# Shaping a nanobody against a YugN-like protein

The target is a YugN-like family protein from Allobacillus, possibly a single domain of it. Its site spans helices, strands and adjoining loops.

Target sequence: MKIENKNFDGTVIHQEPLTHIMEKNGFVLGSQWDYERMTFDYKMNSTLKNVTYYLRVAGEAIEGDVDFKSAVIRLKEPYLGTHYYPHGVEYGEDEEYPQQILDKVDRVVKKLGEDLQKYKENNQ

Starting nanobody: QVQLVESGGGLVQAGGSLRLSCTASGRSIDTAFMAWFRQAPGKEREFLATVNPGGGVTYYMDSVKGRFTISRDKGKNTVYLQMDSLKPEDTAVYYCTALYTGDGVESYWGQGTQVTVSS

This is the structural model for those sequences.
């Protein structure tokens, strides 16, 4: 499920400030599948057995190398997905989420978006 | 288009202080994210600190937090790195960078200035 917020898609930021902001907001750096991409995950527990919800923020290196912590990252829009243990994570558009999860995602995305906007501010 | 020139490097004893300057020509840095990197011999280039375009938000690597301060000089098109409590491990070439994110992404690097901290 795609989460629309103006402070994410296309935002350009140095890798280390990005990592700090994401971790401050409770995100954990996911496994780096290749040196051109970063993924941050926010885990949300479920009352359903073997079901966990993940809010994912991904970005691509447009300059530098993620492995050397020297990258400039362009962010993508956040995604909400469901992990069905042991089957994997579902990101399909037709996935349904409990309202409590949707409300928490809104709060988390809003706060994270504000921190990103503060970093991007070009005042005065 | 944009040229960045670092200055203020040199030889200093451990525990000493140094202020690096980075002056831009060709374009205002008021809309750029400014950052400092360093590279010691035989090591990868290391991010140190950044300041946002507005000047109100800074980030520092843990290795320099509390010892180094990044700042802007409004009107001189210049960014500084104040380095206090210097250690031999801070010996490196220090690079200034400018990142413009408006209509297209543009990144510029200075040629660097040598800092040597003796025991």
């Amino acid at each position: 499920m795609k989460i629309e917020n103006k402070n994410f898609d296309g935002t350009v930021i140095h890798q280390e400030p990005l990592t700090h902001i994401m971790e401050k907001n409770g995100f954990v750096l996911g496994s780096q599948w290749d040196y051109e991409r970063m993924t941050f995950d926010y885990k949300m527990n479920s009352t359903l057995k073997n079901v966990t919800y993940y809010l994912r923020v991904a970005g691509e290196a447009i300059e530098g190398d993620v492995d050397f912590k020297s990258a400039v990252i362009r962010l993508k829009e956040p995604y909400l997905g469901t992990h069905y243990y042991p089957h994997g994570v579902e990101y399909g558009e037709d996935e349904e989420y409990p309202q409590q999860i949707l409300d928490k995602v809104d709060r988390v995305v809003k706060k994270l978006g504000e921190d990103l906007q503060k970093y991007k501010e070009n005042n005065q | 288009q944009v040229q960045l020139v670092e200055s203020g490097g040199g030889l200093v004893q451990a525990g000493g202080s140094l202020r690096l300057s980075c002056t831009a020509s060709g374009r205002s840095i008021d809309t750029a994210f400014m950052a400092w990197f360093r590279q010691a011999p035989g090591k990868e280039r290391e991010f140190l600190a950044t300041v946002n375009p507005g000047g109100g938000v800074t980030y520092y690597m843990d290795s320099v937090k509390g010892r180094f301060t990044i700042s802007r000089d409004k009107g001189k098109n210049t960014v500084y790195l104040q380095m206090d409590s210097l250690k031999p491990e801070d010996t490196a070439v220090y690079y200034c960078t400018a990142l413009y994110t408006g209509d297209g992404v543009e990144s510029y690097w200075g040629q660097g200035t040598q800092v040597t901290v003796s025991s």

Numbering runs sequentially along each chain, not by an antibody scheme. All structures and binding outcomes here are a computer model's predictions, not measurements.

At the start, the binder's CDR1 and CDR2 loops meet the target's K118–N122 stretch, and CDR2 also reaches the helix bearing P17 and H20. CDR3 lies across strand residues V12, H14, I62, E63 and V72. Each step changes the current lead, the best binder so far.

## Step 1: V57I

What does one more carbon at CDR2 position 57 do?

Prediction: V57I is predicted to boost binding and is carried forward. Isoleucine rests against target K118 and Y119, as valine does, and may fill that space better, although binder T50 loses touch with Y119.

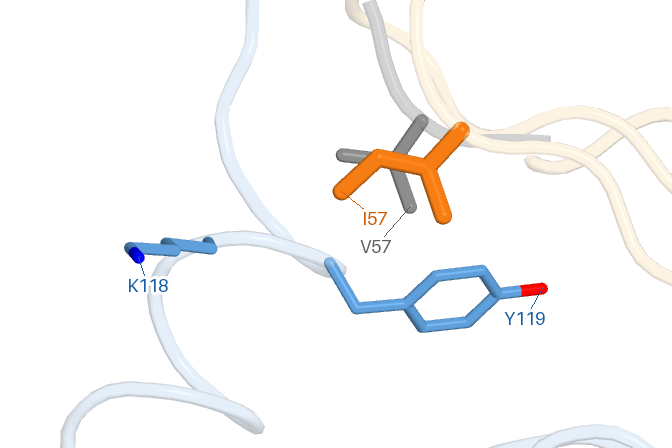
V57I beside target K118 and Y119, with the old side chain gray, the new one orange and target residues blue. Here and below, any dashes link polar atoms that lie close in one sampled model; the text counts only contacts that most of the models share.

## Step 2: N52W

How does tryptophan fare at CDR2 position 52?

Prediction: N52W sharply diminishes predicted binding, so asparagine stays. Asparagine lies against target Y119 and hydrogen-bonds to its backbone, whereas the variant cannot be placed reliably. The bulky ring probably cannot reproduce that small amide's geometry.

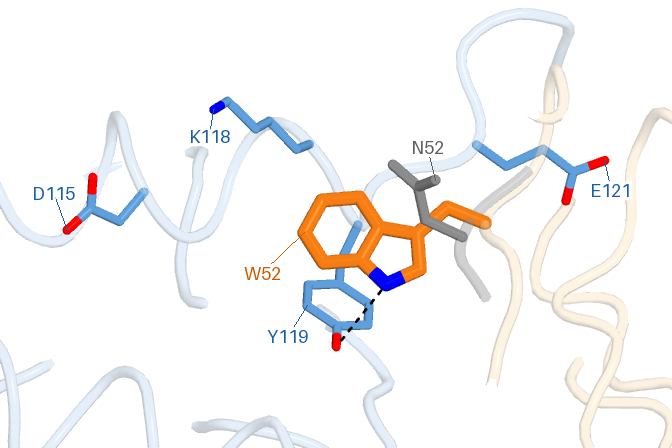
N52W with target D115, K118, Y119 and E121.

## Step 3: E106Q

Does removing a negative charge from CDR3 matter?

Prediction: With E106Q, modelled binding is about the same, and the current lead stands. Neither side chain makes lasting contact with the target, which may explain the indifference.

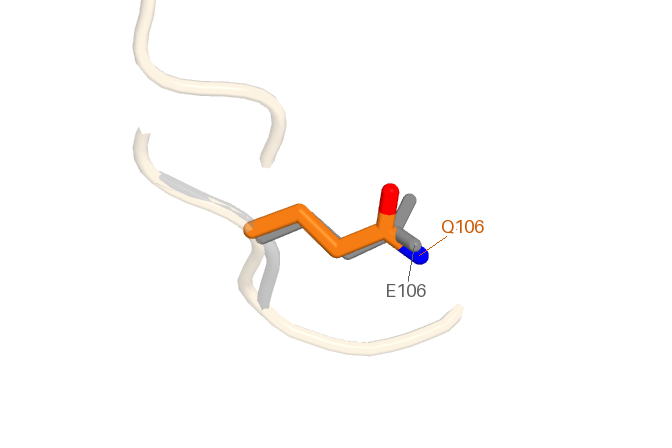
E106Q, with no target residue near enough to draw.

## Step 4: F33E and E106Q

What if E106Q comes with a glutamate in CDR1?

Prediction: F33E with E106Q leaves expected binding essentially level, and neither is kept. Binder F33 leans on target Y119 and K120; glutamate instead hydrogen-bonds to Y119 and the H14 backbone, while binder Q106 remains unengaged. The new bonds may only offset the cost of losing a ring and partly burying a charge.

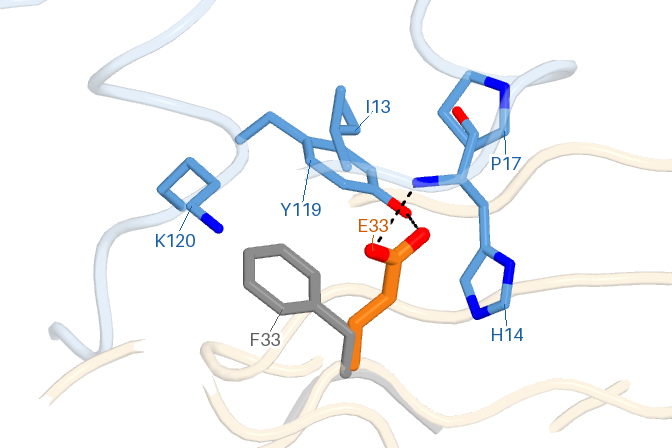
F33E with target I13, H14, P17, Y119 and K120.

## Step 5: P53G, G54I and S107E

What follows from altering two CDR2 neighbours and a CDR3 serine?

Prediction: P53G, G54I and S107E are predicted to diminish binding greatly and are dropped. In the current lead, P53 touches target N122, G54 bonds backbone to backbone with E121, and S107 hydrogen-bonds to E63. The variant has no dependable pose. A reshaped loop or repulsion from E63 could be responsible, but the changes cannot be separated.

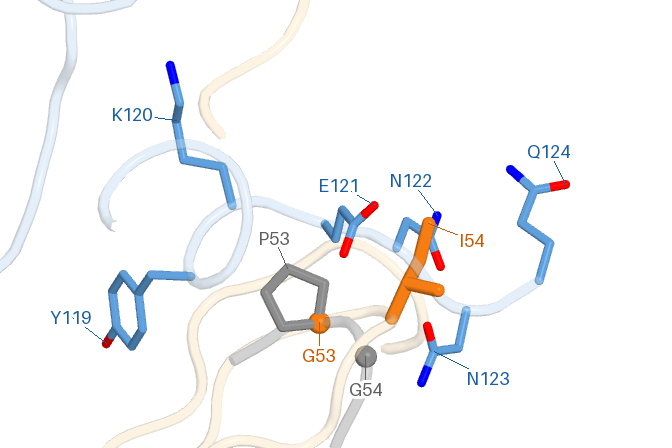
G54I and P53G, laid onto the earlier design's pose, with target Y119 through Q124.

## Step 6: N52H

What about histidine at binder position 52?

Prediction: Computed binding falls steeply with N52H, and the change is discarded. No trustworthy arrangement of the complex emerges. Histidine can form hydrogen bonds, so reaching the target's Y119 backbone seems to require asparagine's size and shape as well as polarity.

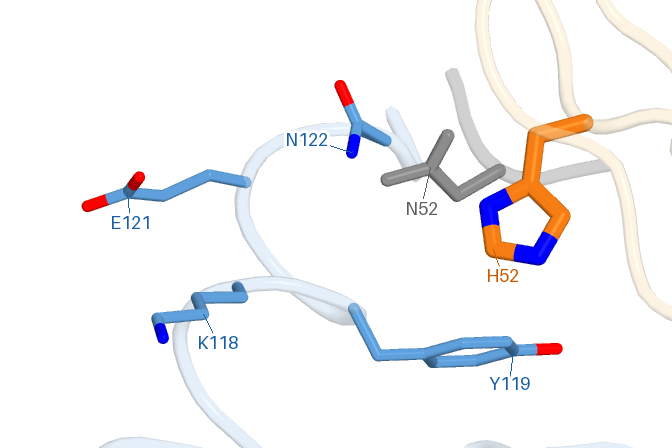
N52H with target K118, Y119, E121 and N122.

## Step 7: T31R, F33H and Y59T

How do two CDR1 changes combine with a smaller residue in CDR2?

Prediction: Together, T31R, F33H and Y59T greatly diminish predicted binding, and none is kept. Binder T31 only grazes target N122, but F33 covers Y119 and K120, and Y59 spans P17, H20, I21 and Y119. Replacing both rings may remove too much packing, though the variant's placement is too uncertain to tell.

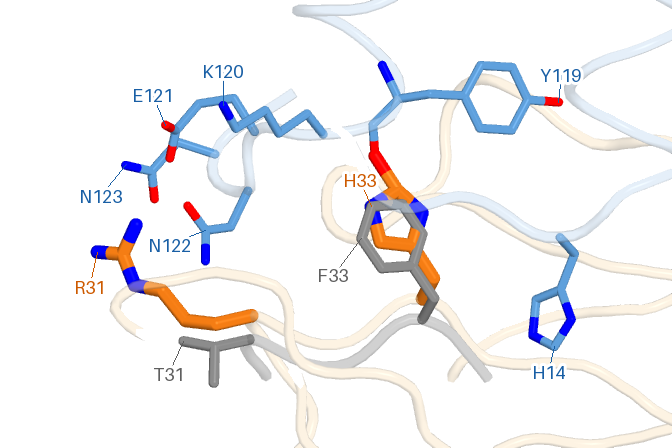
F33H and T31R with target H14 and Y119 through N123.

## Step 8: F33Y, N52G and S107L

What happens with one change in each CDR?

Prediction: F33Y, N52G and S107L are expected to diminish binding severely, so the current lead stays. The model settles on no convincing pose. Glycine and leucine lack the side-chain groups that bond to the target's Y119 backbone and E63, so two polar anchors may disappear at once.

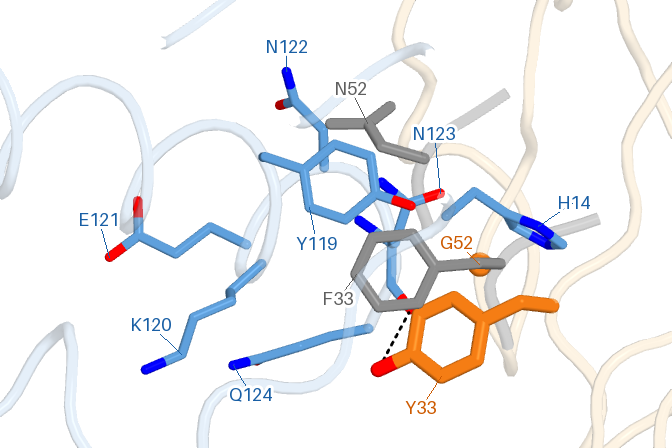
F33Y and N52G with target H14 and Y119 through Q124.

## Step 9: F33Y and S107L

And if binder N52 is left in place?

Prediction: F33Y with S107L still strongly diminishes modelled binding and is set aside. A pose does emerge now, suggesting that N52 helps seat the binder. Tyrosine keeps phenylalanine's contacts with target Y119 and K120. Leucine touches target E63 without hydrogen-bonding, and binder W109 loses its bond there too. Leaving that carboxylate without partners is a plausible cause, though neither change is tested alone.

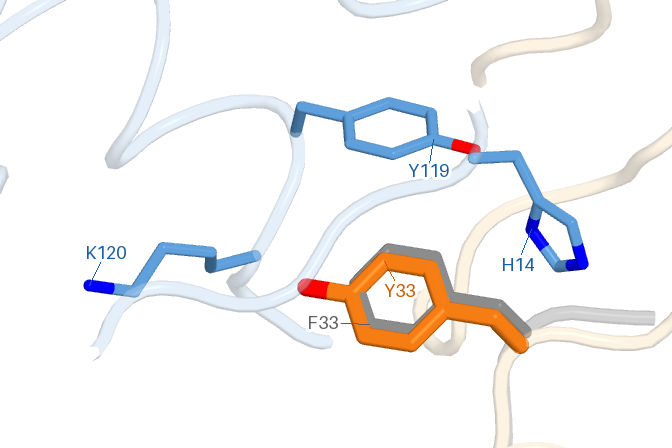
F33Y with target H14, Y119 and K120.

## Step 10: D30F and F33E

What if CDR1 gains a ring at position 30 and an acid at 33?

Prediction: D30F with F33E makes little difference to predicted binding and is not adopted. Either residue at 30 merely brushes target N122. Binder E33 again bonds to Y119 and the H14 backbone, apparently an even trade for the ring.

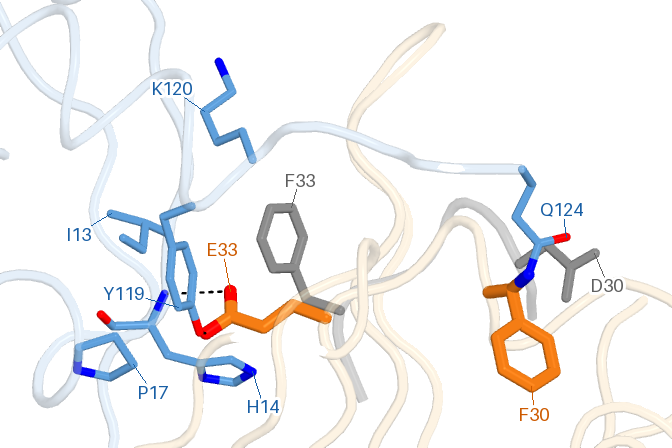
F33E and D30F with target I13, H14, P17, Y119, K120 and Q124.

## Step 11: G54D, V105A and S107N

How does an aspartate in CDR2 fare alongside two CDR3 changes?

Prediction: Binding is expected to hold roughly steady with G54D, V105A and S107N, so the current lead remains. Aspartate loses glycine's backbone bond and sits near the like-charged target E121. Alanine keeps valine's contact with V12 but not I62. Asparagine both touches and hydrogen-bonds to E63, which might compensate, but the contacts do not fully explain the tolerance.

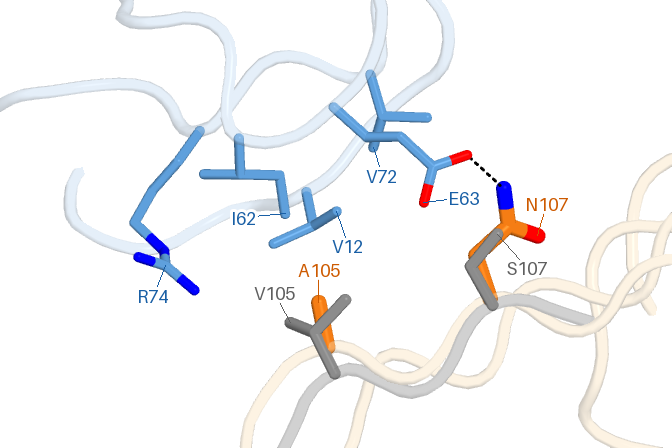
V105A and S107N with target V12, I62, E63, V72 and R74.

## Step 12: F33E and T101Q

What comes of pairing F33E with a glutamine in CDR3?

Prediction: F33E and T101Q are predicted to boost binding, and both join the current lead. Binder E33 bonds to the target as before, and A35 and F37 now meet target H14. Where threonine simply touches target V12, the longer glutamine hydrogen-bonds to its backbone and reaches K120. Earlier F33E pairings are neutral, which points toward Q101, though the two may cooperate.

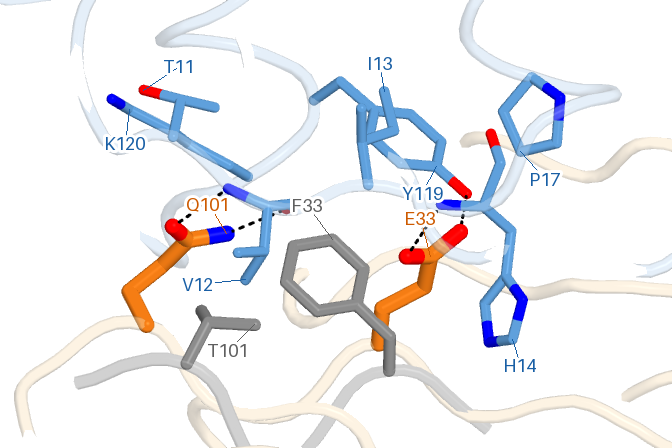
F33E and T101Q with target T11 through H14, P17, Y119 and K120.

## Step 13: G54F and I57V

What if CDR2 takes a ring at 54 and returns to valine at 57?

Prediction: A large drop in computed binding follows G54F with I57V, and neither is retained. Phenylalanine presses on target E121 and N122, which glycine now only skims, but binder P53 loses N122 and T50 loses its bond to Y119. Valine keeps Y119 but gives up K118. Reversing step 1 probably costs something, and the ring may also displace the loop.

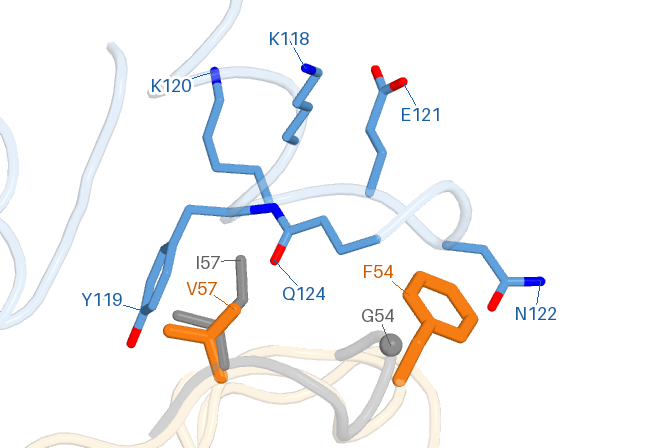
G54F and I57V with target K118 through N122 and Q124.

## Step 14: Y59R, V105T and E106Q

How does arginine in CDR2 combine with two uncharged polar residues in CDR3?

Prediction: Y59R, V105T and E106Q boost predicted binding, and all three are carried forward. Arginine gives up tyrosine's contact with target Y119 but stays against P17 and H20, adding a salt bridge to E16 and a hydrogen bond to H20. Binder positions 105 and 106 have no stable contacts just before this step; now T105 grazes target I62 and Q106 bonds to its backbone.

Binder S107 also gains a backbone hydrogen bond with E63. These gains seem to outweigh the lost T50–Y119 and W109–E63 bonds and I57–K118 contact, though no single change can claim the credit.

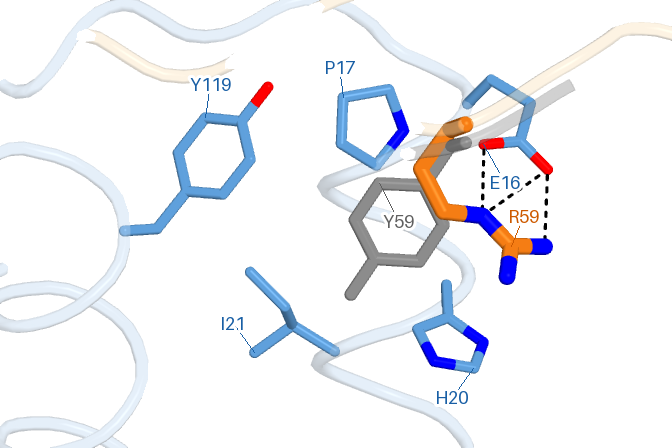
Y59R with target E16, P17, H20, I21 and Y119.

## Step 15: Q101L

What does a nonpolar side chain do at CDR3 position 101?

Prediction: Q101L is predicted to diminish binding, so glutamine stays. Leucine lies against target Y119 and K120 but cannot hydrogen-bond to the V12 backbone. That bond appears to matter more than the new packing and binder W109's restored bond to E63.

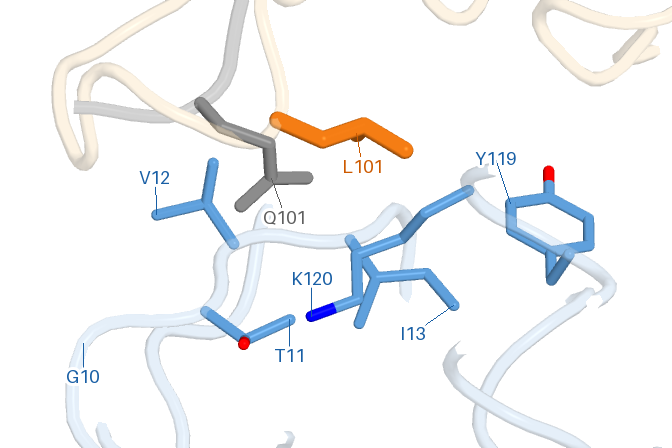
Q101L with target G10 through I13, Y119 and K120.

## What this target wants

The best design comes from step 14. It carries F33E, V57I, Y59R, T101Q, V105T and E106Q, with a confidently modelled interface and far better predicted binding than the start.

Final sequence: QVQLVESGGGLVQAGGSLRLSCTASGRSIDTAEMAWFRQAPGKEREFLATVNPGGGITRYMDSVKGRFTISRDKGKNTVYLQMDSLKPEDTAVYYCTALYQGDGTQSYWGQGTQVTVSS

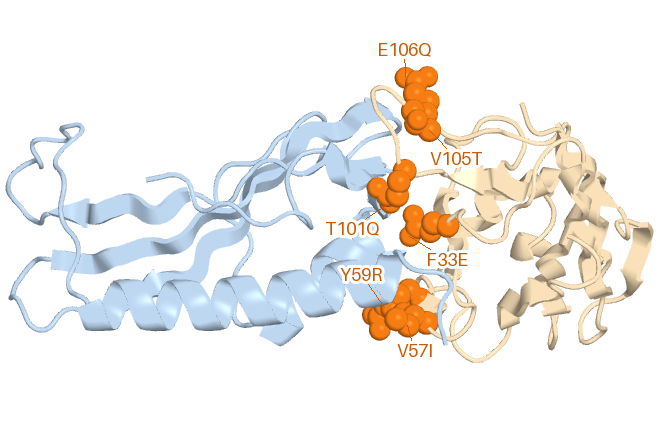
The final complex, with the target pale blue, the binder pale orange and side chains that differ from the start as orange spheres.

The predictions favor side chains that hydrogen-bond to the target's backbone. Single changes support the binder's amides at N52, facing Y119, and Q101, facing V12. E33 at target H14 and Q106 at I62 fit the pattern, but appear in improved designs only with other changes.

Around these anchors, the predictions favor nonpolar isoleucine at 57 against target Y119 and, in combination, arginine at 59 beside E16 and H20. Position 107 seems to suit a hydrogen-bond donor for E63, such as serine or asparagine. Binder F37, F47 and L99 supply packing around target H14, though they are never varied.

The predictions argue against rings at 52 and leucine at 101. Less certainly, since the evidence comes from combined changes, they discourage glycine at 52, bulky nonpolar residues at 54, and leucine or glutamate at 107.